# Design review of a minibinder against a RidA family protein

Target, a RidA family protein: MRQNIGGTSKWESVVGYSRAVRLGQQVFVAGTTATVEGEVVHVGDAAQQTRVILDIIGAALAQAGATLNDVVRTRIYVTDISRWEEVGRVHGEVFGEVRPATSMVQVAALIDPRLLVEIEADAVVPEQR

Starting minibinder: VTLEYDDDGRLSGARLDDLGPGFEGIDSRIPNLRPRDPARRTVEANAPQPPDKGVSVRAVVDAATQVLTLTLRNYRTDAVKTVRARFRDRRR

A model of the two together, with the target as the first chain:
């Protein structure tokens, strides 16, 4: 059974994407940035942008019947890899026990130059017994 | 704080009833607090209310200490509110 989870962006219908997709036990959360009501928050602050991102991901997971504990993979896209520790420490605050398979890489740009971080996440919800 | 329990008597959800300044009118309910993996000490989950509307609610349940911590963040004002509560499983 497939469930598409909508977010708040007007671009979802234009580009043709969902905030998250659940298919069976798997949940795929779209690349997420520190954008609140169409505006970038915490401009210049990679750690706080990461915190917002993980809260948005967590809410999307909740809408899919999942939690942050179900996350098995994160992919972290940054515009300045020299600041990796700022991002990584916040990621570690959230996932310190969960410890998903994770990559972090520098990209040339994100869709808005004020964005320092984008994260996507995959989750697997165990079958009920 | 209002606690929700499943049919097995285990904590399954929570909400903060008195939200206070900076958090009025949000849905603080977090429905997914039931542990899935007995090897993990904690459950960490968010309210499904989208925080890209400005406010987030996250819970951490520590099964060893039986303490629930709720954190509310207002990303417009940078306000943070943390509430802790003890819970007891209602096992048979």

Every structure and outcome here was computed, and no binding was measured.

Round 1. Serine in place of the binder's Asn46 underperformed the starting design in silico. Both strand residues rested against target Gly58, but only asparagine hydrogen-bonded to target Asp55. Serine was probably too short to reach the carboxylate.

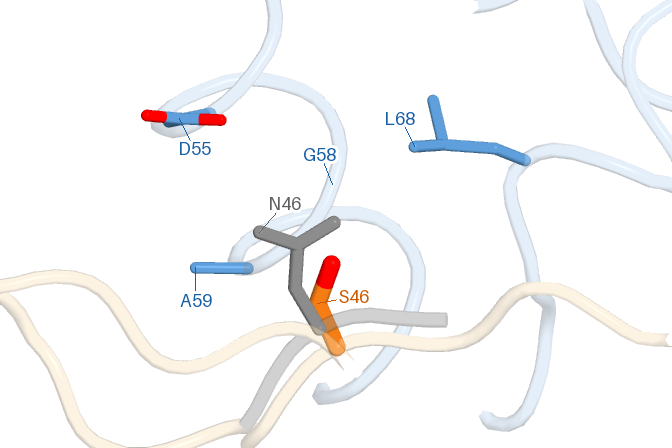
Serine (new, orange) in place of Asn46 (old, gray), with target Asp55, Gly58, Ala59 and Leu68 in blue. Here and below, any dashes link polar atoms that lie close in one sampled model; the text counts only contacts that most of the models share.

Round 2. Phenylalanine in place of Glu44, on the same binder strand, was predicted to be advantageous and entered the incumbent. The position kept its contact with target Val94 and its backbone hydrogen bond to target Asn69, adding packing and a backbone bond with target Leu68. A ring plausibly suited this hydrophobic patch better than a charge.

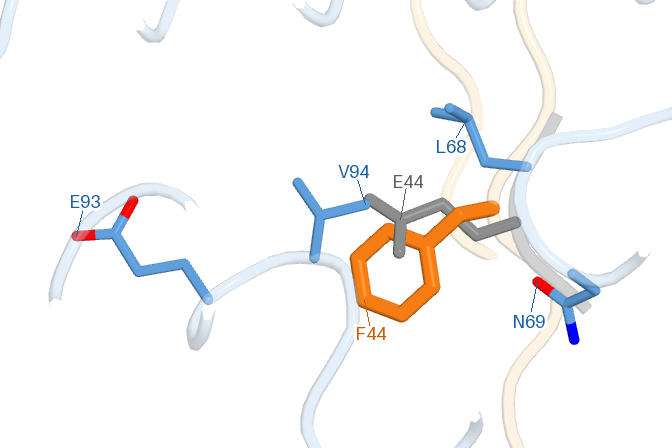
Phenylalanine in place of Glu44, with target Leu68, Asn69, Glu93 and Val94.

Round 3. Threonine in place of Pro50, in a binder loop, was predicted to be tolerated, without gain, and was not kept. Proline had only grazed target Gln63, and threonine found no lasting partner, so little direct contact was at stake.

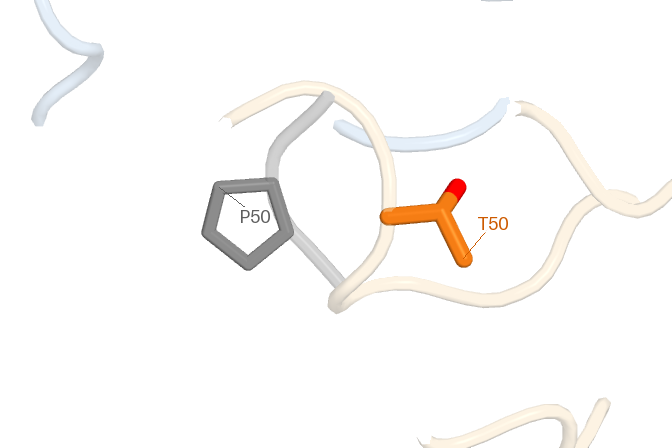
Threonine in place of Pro50, with the old binder superimposed on the new pose.

Round 4. Glutamine in place of the binder's Val43, with valine in place of Pro48, underperformed badly in silico. On the strand, Gln43 gained contact with target Leu68 and Val94. In the loop, however, valine lost proline's packing against target Ala62 and Gln63 and its backbone bond to the latter. That loss may have dominated, but neither replacement was tested alone.

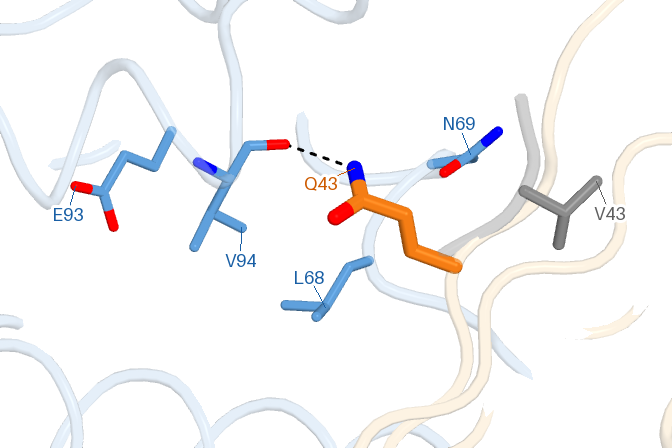
Glutamine in place of Val43, with target Leu68, Asn69, Glu93 and Val94.

Round 5. With valine in place of loop residue Arg40, the binder outperformed the incumbent in silico and succeeded it. Arginine had hydrogen-bonded to the backbone of target Asn69, whereas valine merely brushed target Asn69 and Glu97. Binder Thr42 also lost a hydrogen bond to target Glu97, while binder Arg73 settled against target Arg51. These contacts did not readily explain the gain.

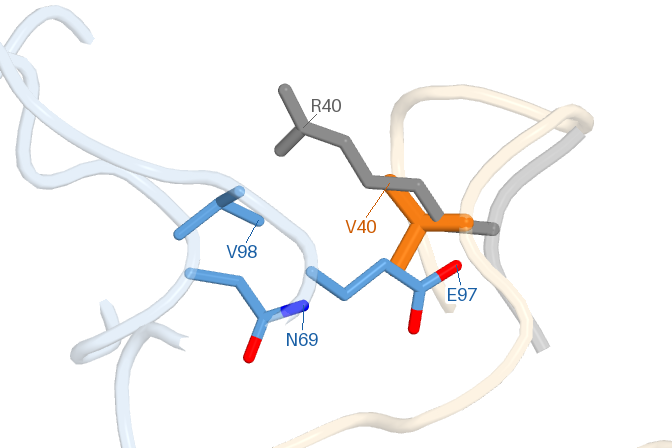
Valine in place of Arg40, with target Asn69, Glu97 and Val98.

Round 6. Arginine back in place of the binder's Val40, with glutamate in place of Arg73, was predicted to be damaging. Arg40 recovered its bond to target Asn69. Strand position 73 traded one like-charged target neighbour, Arg51, for another, Asp55, and binder Asn46 lost its bond to that aspartate. Repulsion may have contributed, although undoing round 5 could have been enough.

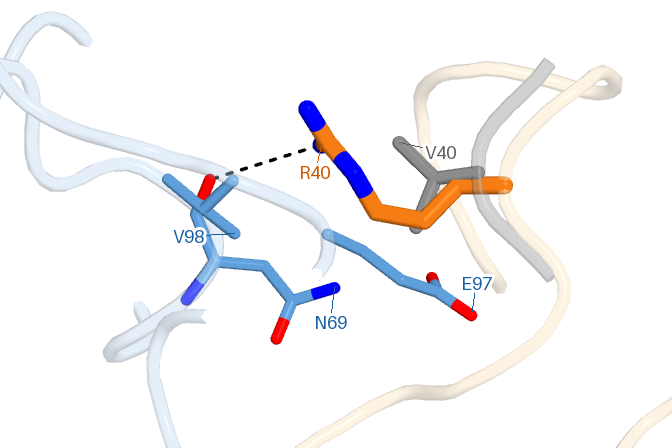
Arginine in place of Val40, with target Asn69, Glu97 and Val98.

Round 7. Threonine in place of Pro50, now in the binder carrying Val40, again came out about level in silico and was set aside. It exchanged a faint contact with target Gln63 for one with target Ala59.

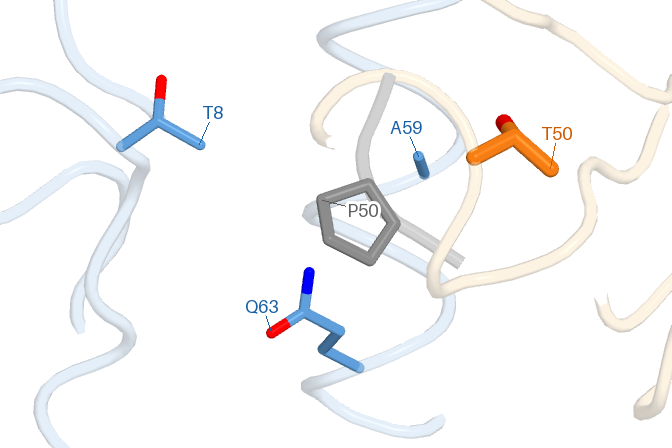
Threonine in place of Pro50, with target Thr8, Ala59 and Gln63.

Round 8. Leucine in place of the binder's loop residue Tyr75 was predicted to be tolerated, but did not displace the incumbent. It preserved the packing against target Val36 and Val52 while losing the hydrogen bond to target Asp55, suggesting that nonpolar contact was this position's main contribution.

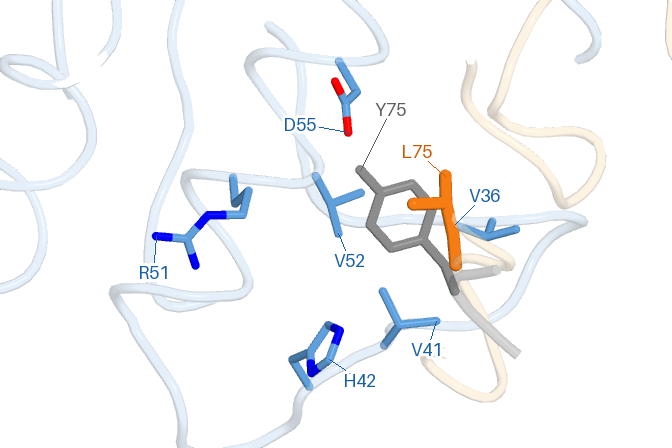
Leucine in place of Tyr75, with target Val36, Val52, Asp55 and their neighbours.

Round 9. Proline in place of the binder's Phe44 was predicted to be severely damaging. It touched target Leu68 and Val98, but lost the ring's contacts with target Glu93 and Val94 and the backbone bonds to target Leu68 and Asn69. Binder Thr42 lost its bond to that asparagine too. Proline lacks an amide hydrogen and restricts the backbone, which probably disrupted the strand's fit.

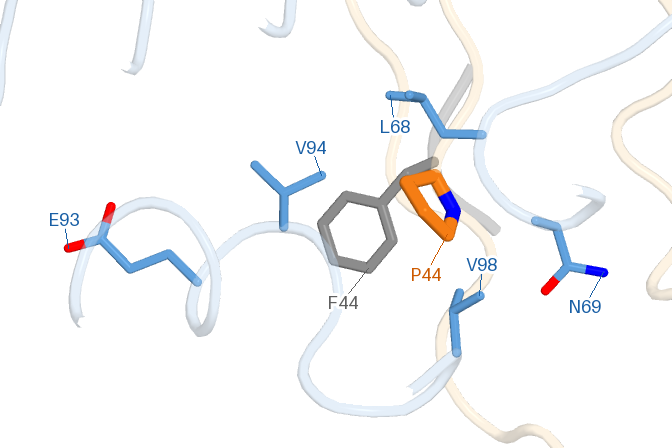
Proline in place of Phe44, with target Leu68, Asn69, Glu93, Val94 and Val98.

Round 10. Glutamine in place of the binder's Pro50 underperformed by a wide margin in silico. It made no persistent contact, while binder Pro48 came away from target Gln63 and binder Arg36 stopped packing against target Asp70. Since threonine had been tolerated, the likelier cause was a rearrangement particular to glutamine, rather than the removal of proline.

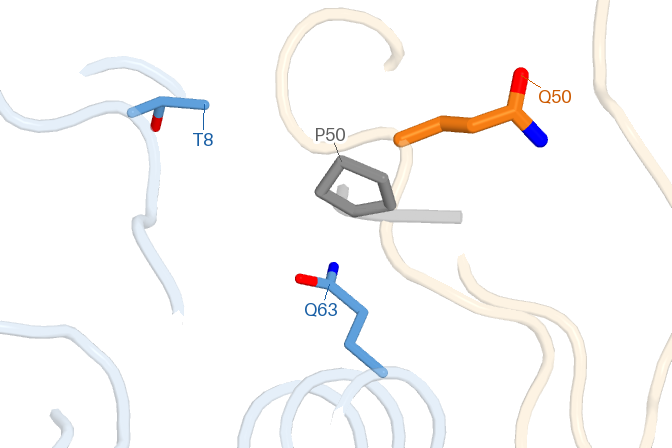
Glutamine in place of Pro50, with target Thr8 and Gln63.

Round 11. Returning glutamate in place of the binder's Phe44 was predicted to be highly damaging. The backbone bonds survived, as did contact with target Leu68 and Val94, but packing against target Glu93 disappeared. This pointed to the side chain itself: a carboxylate presumably sat poorly on a nonpolar patch beside another acid.

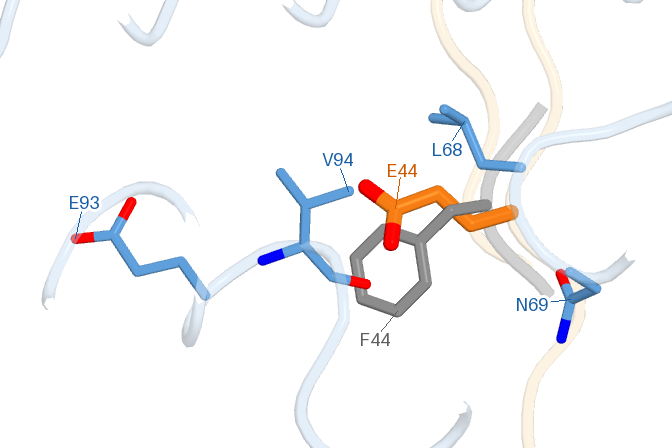
Glutamate in place of Phe44, with target Leu68, Asn69, Glu93 and Val94.

Round 12. Histidine in place of the binder's Lys53 made little difference in silico, and lysine stayed. Both loop residues only skimmed target Glu37, so the positive charge apparently contributed little.

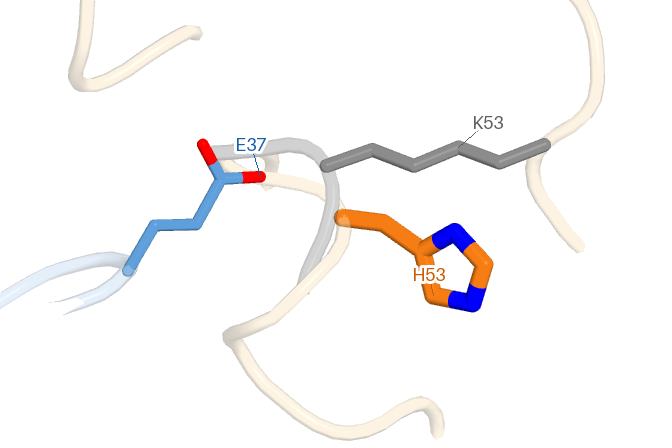
Histidine in place of Lys53, with target Glu37.

Round 13. With isoleucine in place of Tyr75, the binder underperformed the incumbent in silico. Like leucine, it retained contact with target Val36 and Val52 and lost the bond to target Asp55; it also gained a backbone bond to target His42. The missing hydroxyl could not explain the difference from leucine, so branching near the backbone may have fitted less well.

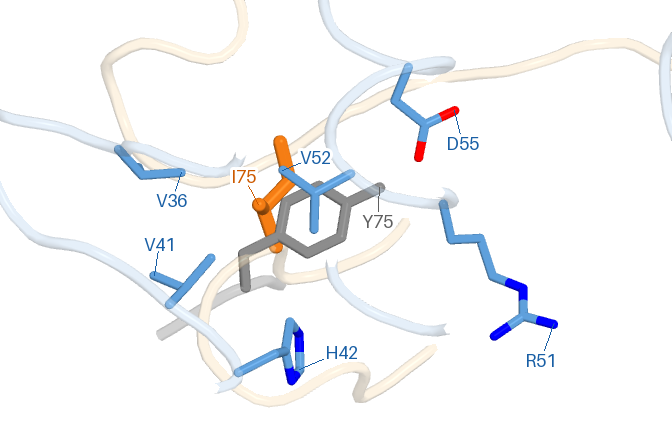
Isoleucine in place of Tyr75, with target Val36, His42, Val52, Asp55 and their neighbours.

Round 14. Leucine in place of both Asn32 and Arg58 of the binder was predicted to be severely damaging, and the complex could no longer be modelled reliably. Asn32 had rested lightly near target Ala66 and Thr67 from its loop, whereas strand residue Arg58 had formed a salt bridge with target Asp55. Losing the bridge was the likelier cause, though it was not isolated.

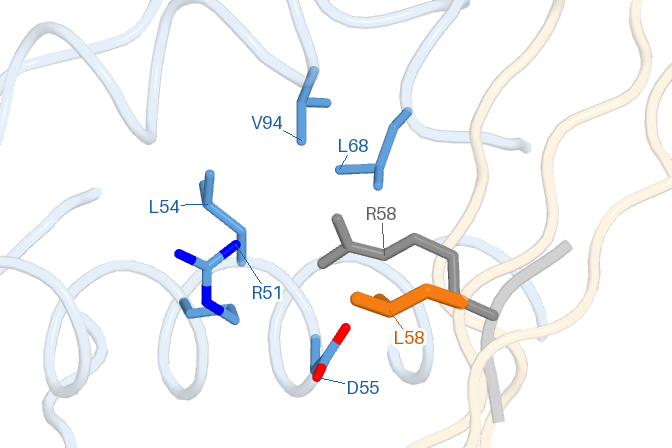
Leucine in place of Arg58, superimposed on the earlier pose, with target Arg51, Leu54, Asp55, Leu68 and Val94.

Round 15. Histidine in place of the binder's Asn46, with alanine in place of Pro51, outperformed the incumbent in silico, and both were carried forward. Histidine kept the bond to target Asp55 and the contact with target Gly58, adding packing against that aspartate and target Leu68. In the loop, Ala51 and its binder neighbour Asp52 settled onto target Ile56, which proline had only grazed. Either replacement, or both, could have supplied the gain.

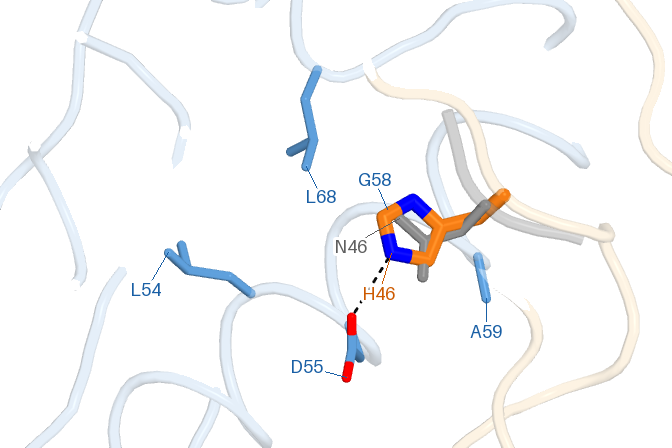
Histidine in place of Asn46, with target Leu54, Asp55, Gly58, Ala59 and Leu68.

Round 16. Proline in place of the binder's Phe44, with serine in place of His46, underperformed heavily in silico. Proline made a backbone bond with target Asn69 but lost the one with target Leu68, along with packing against target Val94. Serine retained only target Gly58. Each residue had already fared poorly alone, so both probably contributed.

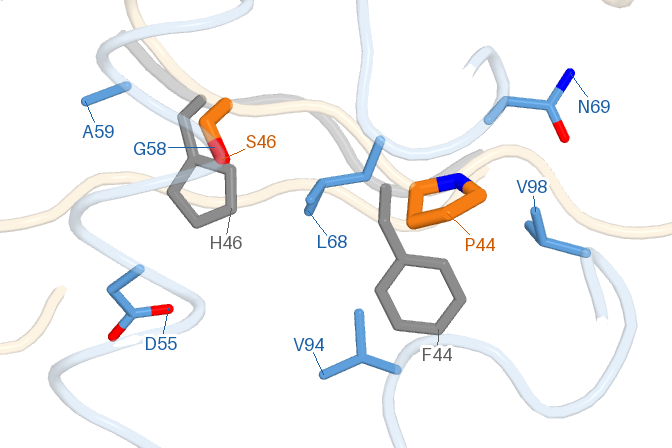
Proline in place of Phe44 and serine in place of His46, with target residues including Asp55, Gly58, Leu68 and Asn69.

Round 17. Isoleucine in place of the binder's Arg58, with tyrosine in place of Arg73, was predicted to be highly damaging and left the binder's placement uncertain. The pair removed a like charge near target Arg51, but also the salt bridge to target Asp55. As in round 14, this implicated Arg58 without separating it from the accompanying replacement.

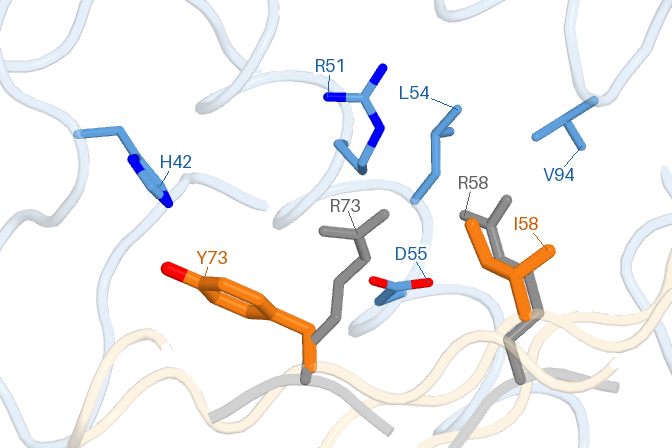
Isoleucine in place of Arg58 and tyrosine in place of Arg73, superimposed on the earlier pose, with target residues including Arg51 and Asp55.

The best design was the incumbent from round 15, carrying Val40, Phe44, His46 and Ala51. It far outperformed the start in silico, and its interface was predicted with confidence.

Final minibinder: VTLEYDDDGRLSGARLDDLGPGFEGIDSRIPNLRPRDPAVRTVFAHAPQPADKGVSVRAVVDAATQVLTLTLRNYRTDAVKTVRARFRDRRR

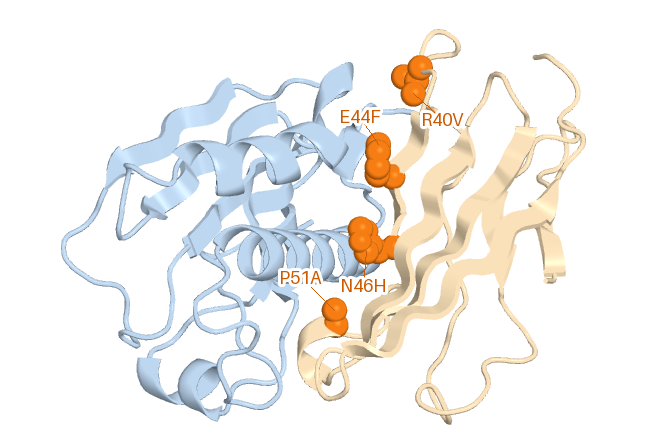
The final complex, with the target pale blue, the binder pale orange and the replaced side chains as orange spheres.

The predictions favored a binder strand whose backbone, at positions 42 and 44, hydrogen-bonded to the target around Leu68 and Asn69, with a hydrophobic ring at 44 covering target Leu68 and Val94. They also favored polar and positive partners around target Asp55: histidine or asparagine at binder position 46, alongside Ser56 and, on evidence from paired replacements only, Arg58.

In the binder's loops, they favored tyrosine or leucine at 75 against target Val36 and Val52, and valine over arginine at 40. Less certainly, they favored proline at 48 against target Ala62 and Gln63, and alanine at 51 against target Ile56. Binder Arg36, Asp52 and Arg76 formed modelled salt bridges with target Asp70, Arg19 and Glu37, respectively, but were never varied.

The binder choices to avoid, by these predictions, were proline or glutamate at 44, serine at 46, glutamine at 50, isoleucine at 75 and, probably, a hydrophobic residue in place of Arg58.